# Design review of a minibinder against dual specificity protein phosphatase 19

A tryptophan on a surface loop marks this site on dual specificity protein phosphatase 19, a Strongyloidea protein identified by orthology to a human one. The site also includes an arginine- and lysine-rich helix and a short strand.

Target sequence, possibly a single domain: MCCVSVQTFSLSHSAFSGVSKRRQKKVERAARMGFVVDLEPDLQLAKICPGLYLGSQDVAGDLSILQSEGITHIANCATGVPNYYPKKFKYLSLEVLDLPWTDIVHDFPKVHGFIKNCVDNGGKVLVHCNAGISRAATFVISYLMAYHHMPLQLALETVKKARPKVRPNVGFMKQLASFEQSLRT

Starting 92-residue binder: MSEFVLRIMEEFIRKHKVGLEELMLYVLEFLSDEEQEEFLEAFLRLEEAERSGSSGSSSEEAREAFLRLMKKAVEKYKKNGFPSPYTVRLRQ

A model of the two together, with the target as the first chain:
């Protein structure tokens, strides 16, 4: 009788199950430069209000989800993200960078008009960017402010309730605050 | 990432019509391990130079390496496309 149990712990899991050492280096390098790596697509199609949806480029590339919800219009707000289904949806495309000094207010009239026209004609619009956290969220928040007459904090809370990861960059938050003031005059 | 480094990247990004996240994905997917370390070292030198306010030849060399490696990553993407469908997502 000599059973000696030798425990070899060979689990190499982090938040990225099945991730190779090469991929782990990429994650670490990305983090050191201020980026988060997502190993799974973000397929949330967040309904903000009747006819208005918010999401990432991942749901914008998922035809089954888009058709199942009856999306008719897509506002693509990100430099470097293609229009995935140009023959199936009506697109508005903007080249917006997620940088604090990007003048995002400049594009509010164009995006607001696209949303309003879609919704008024019984359509459904997805507003998206890369991650659906900053650029697209800012356009949706500003639309609620201008067209649903919400104060900035209520508009932000409304959008975060539907999509909790929403967090416009600090420059966009400053521009939304200025936009709120401009709506009073 | 500091506003200083982001402005260097913004000039490149606008010229080449790529997204910021897309550019970083190209660096991580298309450059060799050694080139990725060189890129990271250049990034850290630029961040240190900004923090210290220095503008010596070391920071100029880091800027040149940073831009060169971004250009190489974009060129490799344009020539080859993604080498694998198993591509991760980046976000800020």
């Amino acid at each position: 009788m000599c059973c000696v149990s030798v425990q070899t712990f060979s689990l190499s899991h982090s938040a990225f199950s099945g991730v190779s050492k090469r991929r782990q280096k990429k994650v670490e390098r990305a983090a050191r430069m201020g980026f988060v790596v997502d190993l799974e697509p973000d397929l949330q199609l967040a309904k903000i209000c009747p006819g208005l949806y918010l999401g990432s480029q991942d749901v914008a590339g998922d035809l089954s989800i888009l058709q199942s919800e009856g999306i008719t219009h897509i506002a693509n707000c990100a430099t470097g993200v293609p229009n995935y289904y140009p023959k199936k949806f009506k697109y508005l495309s903007l080249e917006v960078l997620d940088l604090p000094w990007t003048d995002i207010v400049h594009d509010f009239p164009k995006v607001h008009g696209f949303i309003k026209n879609c919704v008024d004609n019984g359509g459904k619009v997805l507003v998206h960017c890369n991650a659906g956290i900053s650029r697209a969220a800012t356009f949706v928040i500003s639309y609620l402010m201008a067209y649903h007459h919400m104060p900035l904090q209520l508009a932000l809370e409304t959008v975060k309730k539907a999509r909790p990861k929403v967090r416009p960059n600090v420059g966009f938050m400053k521009q939304l605050a200025s936009f709120e003031q401009s709506l009073r005059t | 990432m500091s506003e200083f480094v982001l402005r260097i990247m913004e000039e490149f990004i606008r010229k080449h019509k790529v997204g910021l996240e897309e550019l970083m994905l190209y660096v991580l997917e298309f450059l060799s391990d050694e080139e990725q370390e060189e890129f990271l070292e250049a990034f850290l030198r630029l961040e240190e130079a900004e923090r210290s306010g220095s503008s010596g030849s070391s920071s100029e060399e880091a800027r040149e390496a940073f831009l060169r490696l971004m250009k190489k990553a974009v060129e490799k993407y344009k020539k080859n496309g993604f080498p694998s469908p198993y591509t991760v997502r980046l976000r800020q």

Every structure and outcome here reflects a computed view of the interface, with nothing measured in a lab.

At the start, binder helix 1 lies along the target loop bearing L97, L99 and W101. Helices 2 and 3 cover target M33 and F35 and form salt bridges with target K25, K26 and R29. The binder's C-terminal segment pairs with the target strand at V36 and D38.

1. The binder is modified through F43H and S84R, and its predicted affinity rises. Binder H43 touches target M33 as the phenylalanine did, while R84 hydrogen-bonds to the backbone of target G80 from a loop position that had no lasting contact. The pose shifts: binder Y86 reaches target V37 and L39, and the strand pairing slides so that binder T87, R89 and R91 face target D38, V36 and G34. Arginine's reach may help, but neither change is tested alone. Both carry forward in the current lead.

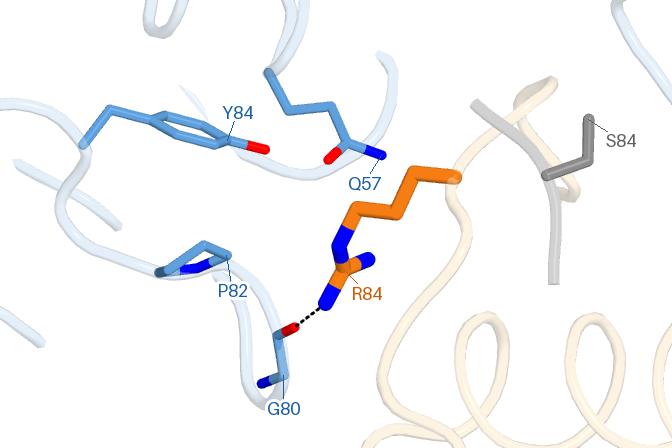
S84R near target Q57, G80 and P82, with the old binder laid onto the new pose, the old side chain gray, the new one orange and target residues blue. Only one of the repeated predictions is pictured each time, with dashes for its possible hydrogen bonds; the text goes by what most predictions agree on, which may be fewer bonds.

2. E10D with R84H weakens predicted binding. In helix 1, the shorter D10 still touches target L99 and hydrogen-bonds to W101. Binder H84 makes no lasting contact, the pose shifts, and the binder loses both the Y86 contacts and the backbone bond from T87 to target D38. Histidine may be too short to anchor this loop. The current lead stays.

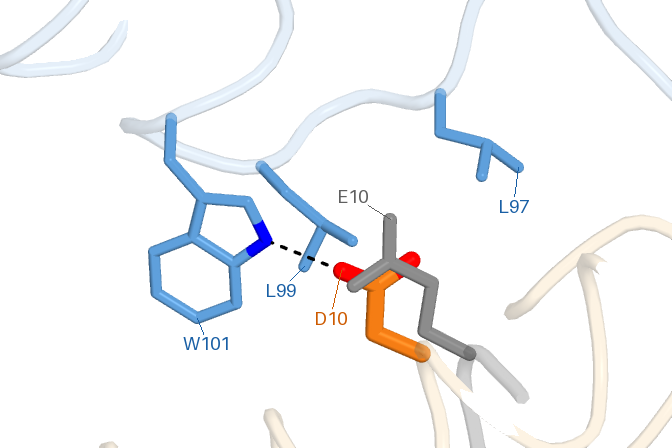
E10D beside target L97, L99 and W101.

3. It seems that F4L and R89Y, placed in the current lead, are inconsequential for predicted binding. Binder position 4 engages the target in neither form. In the strand, Y89 gives up the salt bridge with target D38 but keeps the backbone bond to V36 and the contacts with V36, A131 and I133. That salt bridge therefore looks dispensable. Neither change is kept.

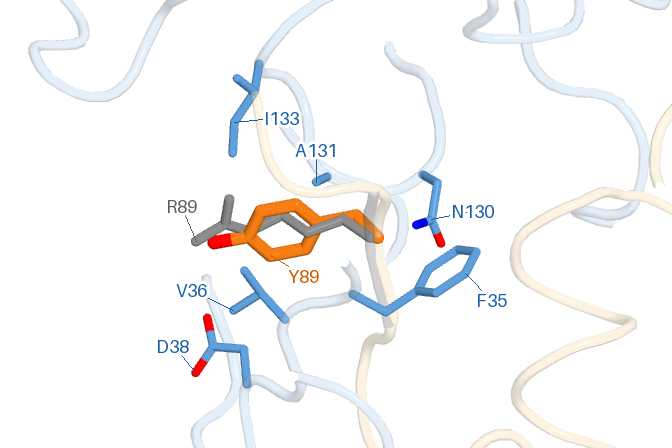
R89Y among target V36, D38, A131 and I133.

4. D33Y with V88I yields a binder expected to grip about as firmly as the current lead. In helix 3, Y33 rests against target R29 in place of a salt bridge and a hydrogen bond. In the strand, the larger I88 keeps target F35 and N130 and also reaches V37. The gains and losses may offset each other, and the variant is set aside.

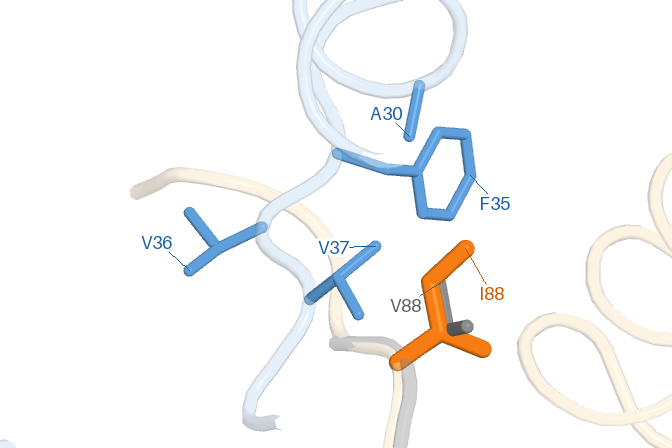
V88I beside target A30, F35, V36 and V37.

5. Grafting L20F and T87F onto the current lead greatly loosens its modelled grip. Position 20, in helix 2, switches from target F35 to L99. Binder F87 keeps its backbone pairing and lays its ring against target D38, D58 and A131, but the hydrogen bonds from binder R84 to target G80 and from binder V88 to target N130 disappear. The added bulk may disturb the fit at either position. Both changes are dropped.

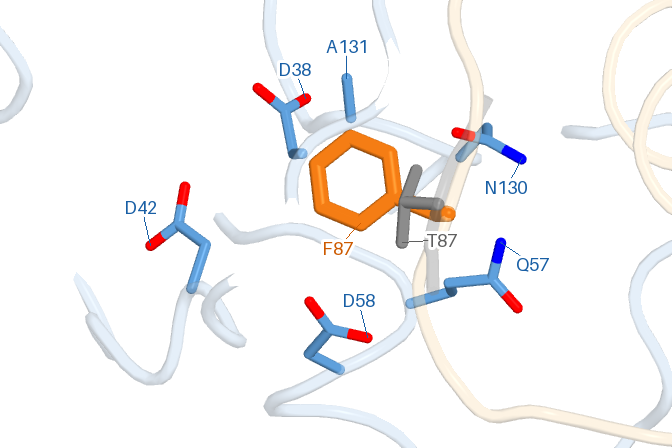
T87F among target D38, Q57, D58, N130 and A131.

6. With E10A and I13M in helix 1, the binder's predicted affinity falls. A10 cannot make glutamate's hydrogen bond to target W101 and only grazes that residue and L99. Binder M13 merely brushes target L97 and L99, whereas isoleucine sat against L97. Both changes thin the contact with this loop, so either could be responsible. The current lead stands.

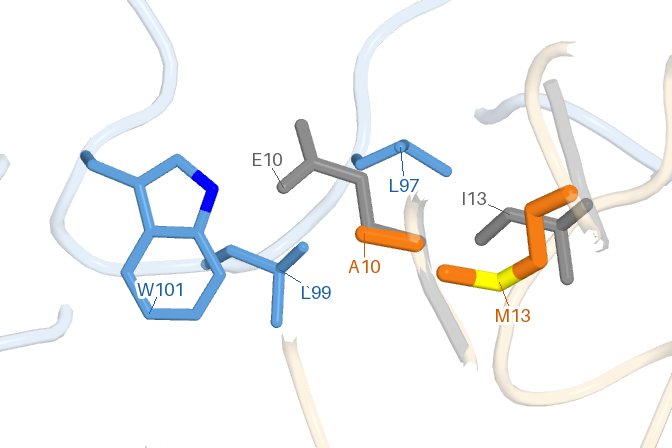
E10A and I13M facing target L97, L99 and W101.

7. L6E with R84Y sharply weakens computed binding. E6 abandons leucine's contacts with target L99 and W101, and binder E3 and R7 lose W101 too. Binder Y84 keeps the hydrogen bond to target G80 and adds contact with Q57 and P82. The likelier cause is thus the charge placed against a hydrophobic patch, though the pair leaves this unproven. Neither change carries forward.

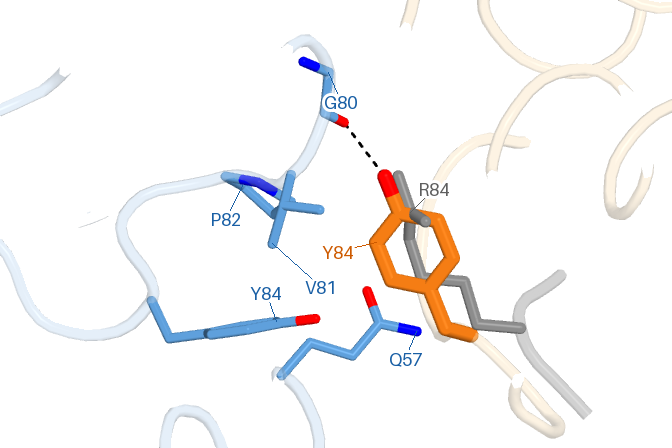
R84Y on the binder, near target Q57, G80, V81 and P82.

8. E10D and R91A together appear to make little difference to predicted binding. D10 again preserves the hydrogen bond to target W101. Near the binder's C-terminus, A91 loses target A31 and V36 but retains the backbone bond with G34, which needs no long side chain. Aspartate seems tolerable at position 10, pointing to R84H as the likelier problem in variant 2. The current lead is unchanged.

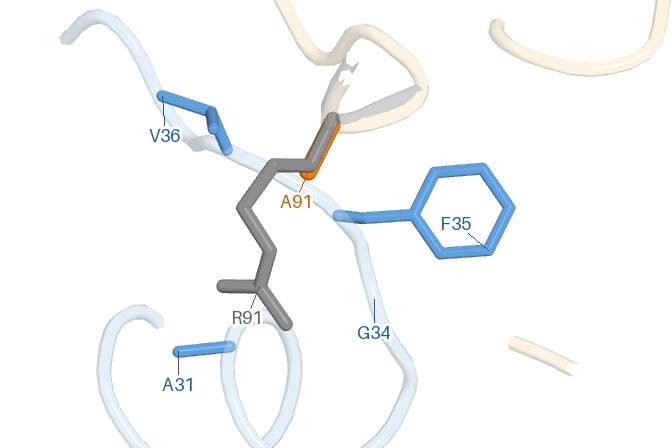
R91A beside target A31, G34, F35 and V36.

9. L6V with R7I yields a binder predicted to grip far less firmly than the current lead. V6 still touches target W101 but no longer reaches L99, and binder I7 loses arginine's contact with W101. Both replacements are shorter and beta-branched, so they may cover the loop less well while also suiting a helix less. The variant is discarded.

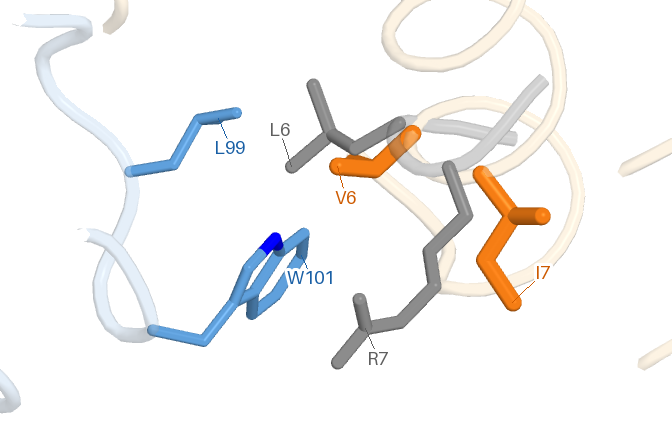
L6V and R7I facing target L99 and W101.

10. Grafting E3L and R14A onto the current lead loosens its predicted grip. L3 maintains contact with target W101, but at the other end of helix 1, A14 falls short of target L97. Binder L6 also loses target L99. Reduced coverage of the hydrophobic loop plausibly explains the decline, and neither change is retained.

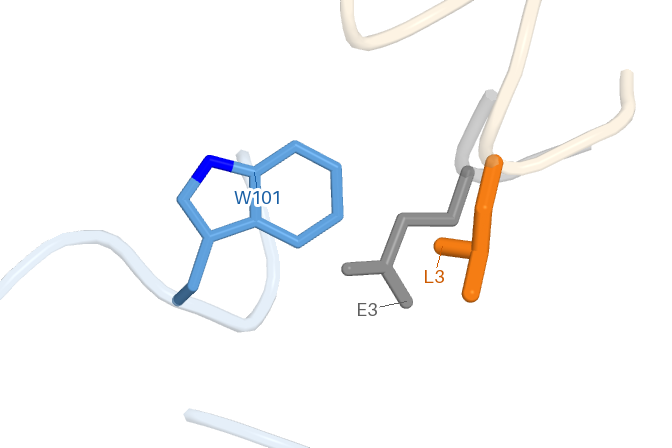
E3L beside target W101.

11. The binder is modified through L40K and Y86R, and its computed affinity falls. K40, in helix 3, still touches target R32 and M33 but brings a positive charge close to R32. Binder R86 loses tyrosine's contacts with target R23, V37 and L39 and leaves its own charge near R23. Repulsion at either position and the lost aromatic packing are all plausible costs. The current lead remains.

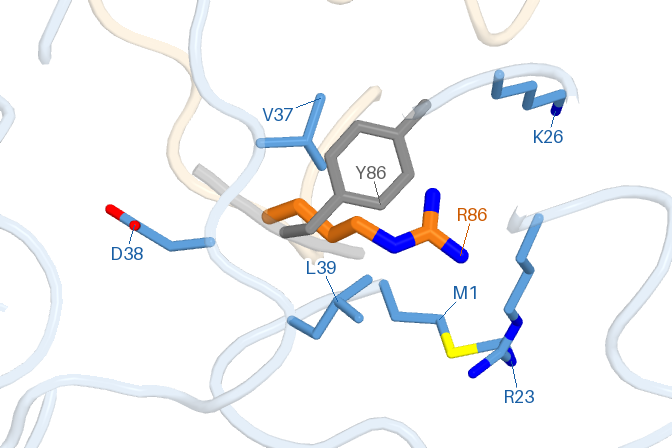
Y86R near target R23, K26, V37 and L39.

12. E3M with R7V weakens modelled binding. Both helix 1 positions still touch target W101, while binder M9 gains target F35 and binder M1 loses target M33. These contacts do not explain the result, although a beta-branched residue at position 7 again accompanies a decline. Both changes are dropped.

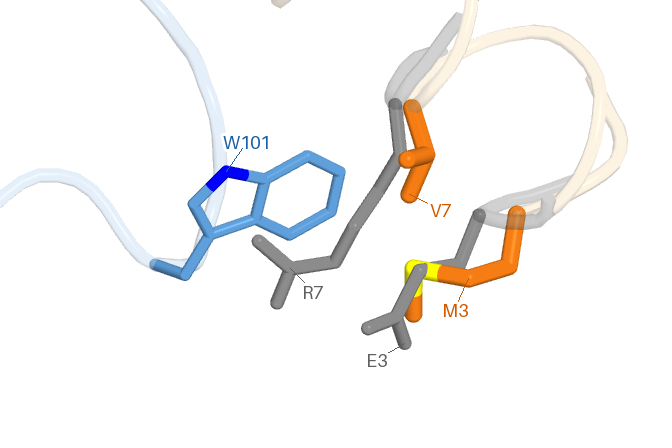
E3M and R7V beside target W101.

13. It seems that E22Q and H43M, placed in the current lead, are favorable to predicted binding. Q22, in helix 2, still rests on target G80, and M43, in helix 3, on target M33. The differences lie elsewhere: binder L28 gains target A30, binder D33 and E37 form salt bridges with target K25 and R32 respectively, and binder R84 gives up its bond to target G80. Removing a charge or offering a flexible hydrophobic side chain may let the helices seat better. Both changes carry forward, and this variant becomes the current lead.

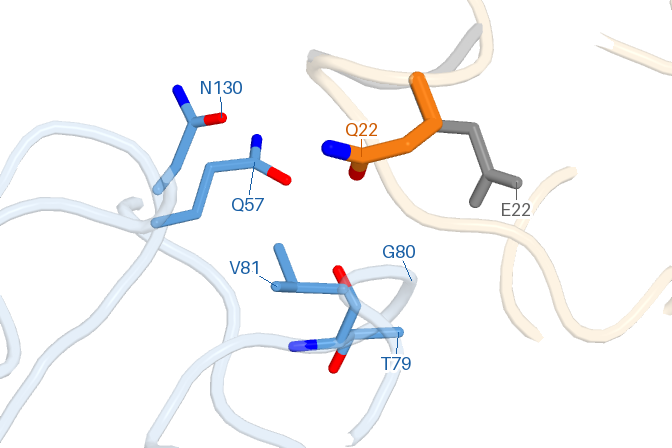
E22Q near target T79, G80, V81 and N130.

14. E10F with R89F yields a binder expected to grip much less firmly than the current lead. F10 touches target L97, L99 and W101 but cannot accept the tryptophan's hydrogen bond as glutamate does, and binder L6 loses W101. Binder F89 keeps its backbone pairing but forfeits the salt bridge with target D38. Because tyrosine at 89 is tolerated in variant 3, albeit in an earlier lead, E10F is the stronger suspect. Neither change is kept.

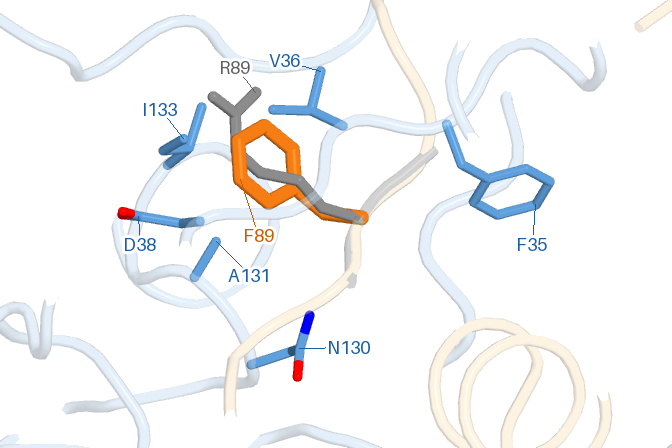
R89F among target V36, D38, A131 and I133.

15. Grafting L20I and M43H onto the current lead leaves its predicted grip essentially unchanged. I20 only skims target F35 and L99, which leucine contacts more fully, and binder H43 still meets target M33. Tolerance of histidine hints that E22Q matters more in variant 13, though the accompanying L20I prevents a clean comparison. The current lead is retained.

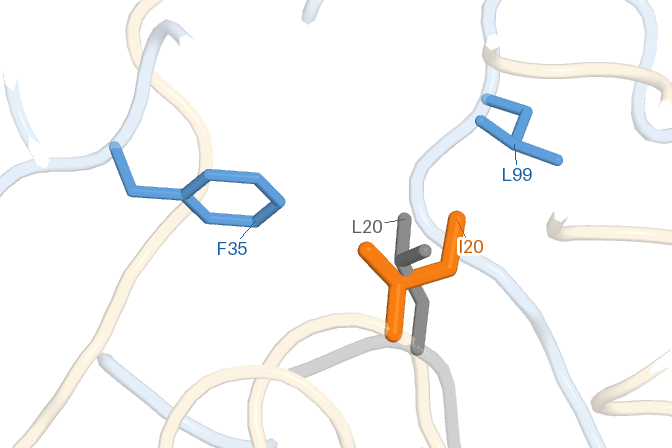
L20I beside target F35 and L99.

The best design overall is variant 13, which differs from the start by E22Q, F43M and S84R. It is predicted to bind far better than the starting design, and its interface is modelled with confidence.

Final sequence: MSEFVLRIMEEFIRKHKVGLEQLMLYVLEFLSDEEQEEFLEAMLRLEEAERSGSSGSSSEEAREAFLRLMKKAVEKYKKNGFPRPYTVRLRQ

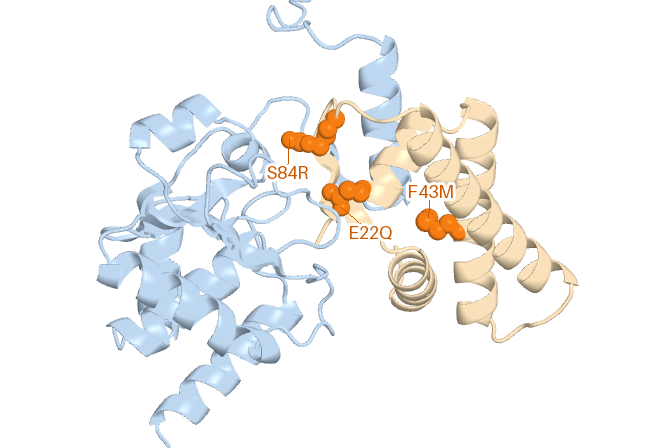
The final complex, with the target pale blue, the binder pale orange and the side chains changed by E22Q, F43M and S84R as orange spheres.

Against the target's L97, L99 and W101 loop, the predictions favor a helix with leucine at binder position 6, an acidic hydrogen-bond acceptor at 10, isoleucine at 13 and long side chains at 7 and 14. Target M33 and F35 are covered by hydrophobic binder residues L20, M24, F39 and L40, with methionine or histidine at 43. The target's basic helix is met by acidic binder residues at 29, 33 and 37, though 33 also tolerates tyrosine.

The favored design also has neutral glutamine at 22, tyrosine at 86 against target V37 and L39, and arginine at 84, which ends up engaging target Q57 and D58. Binder positions 87, 89 and 91 pair with the target through their backbones, and the last two appear to accept other side chains.

Since all changes come in pairs, warnings about single positions are inferences. The predictions argue against charge at 6, beta-branching at 6 or 7, alanine or phenylalanine at 10, bulky rings at 20 or 87, histidine at 84, and positive charge at 40 or 86.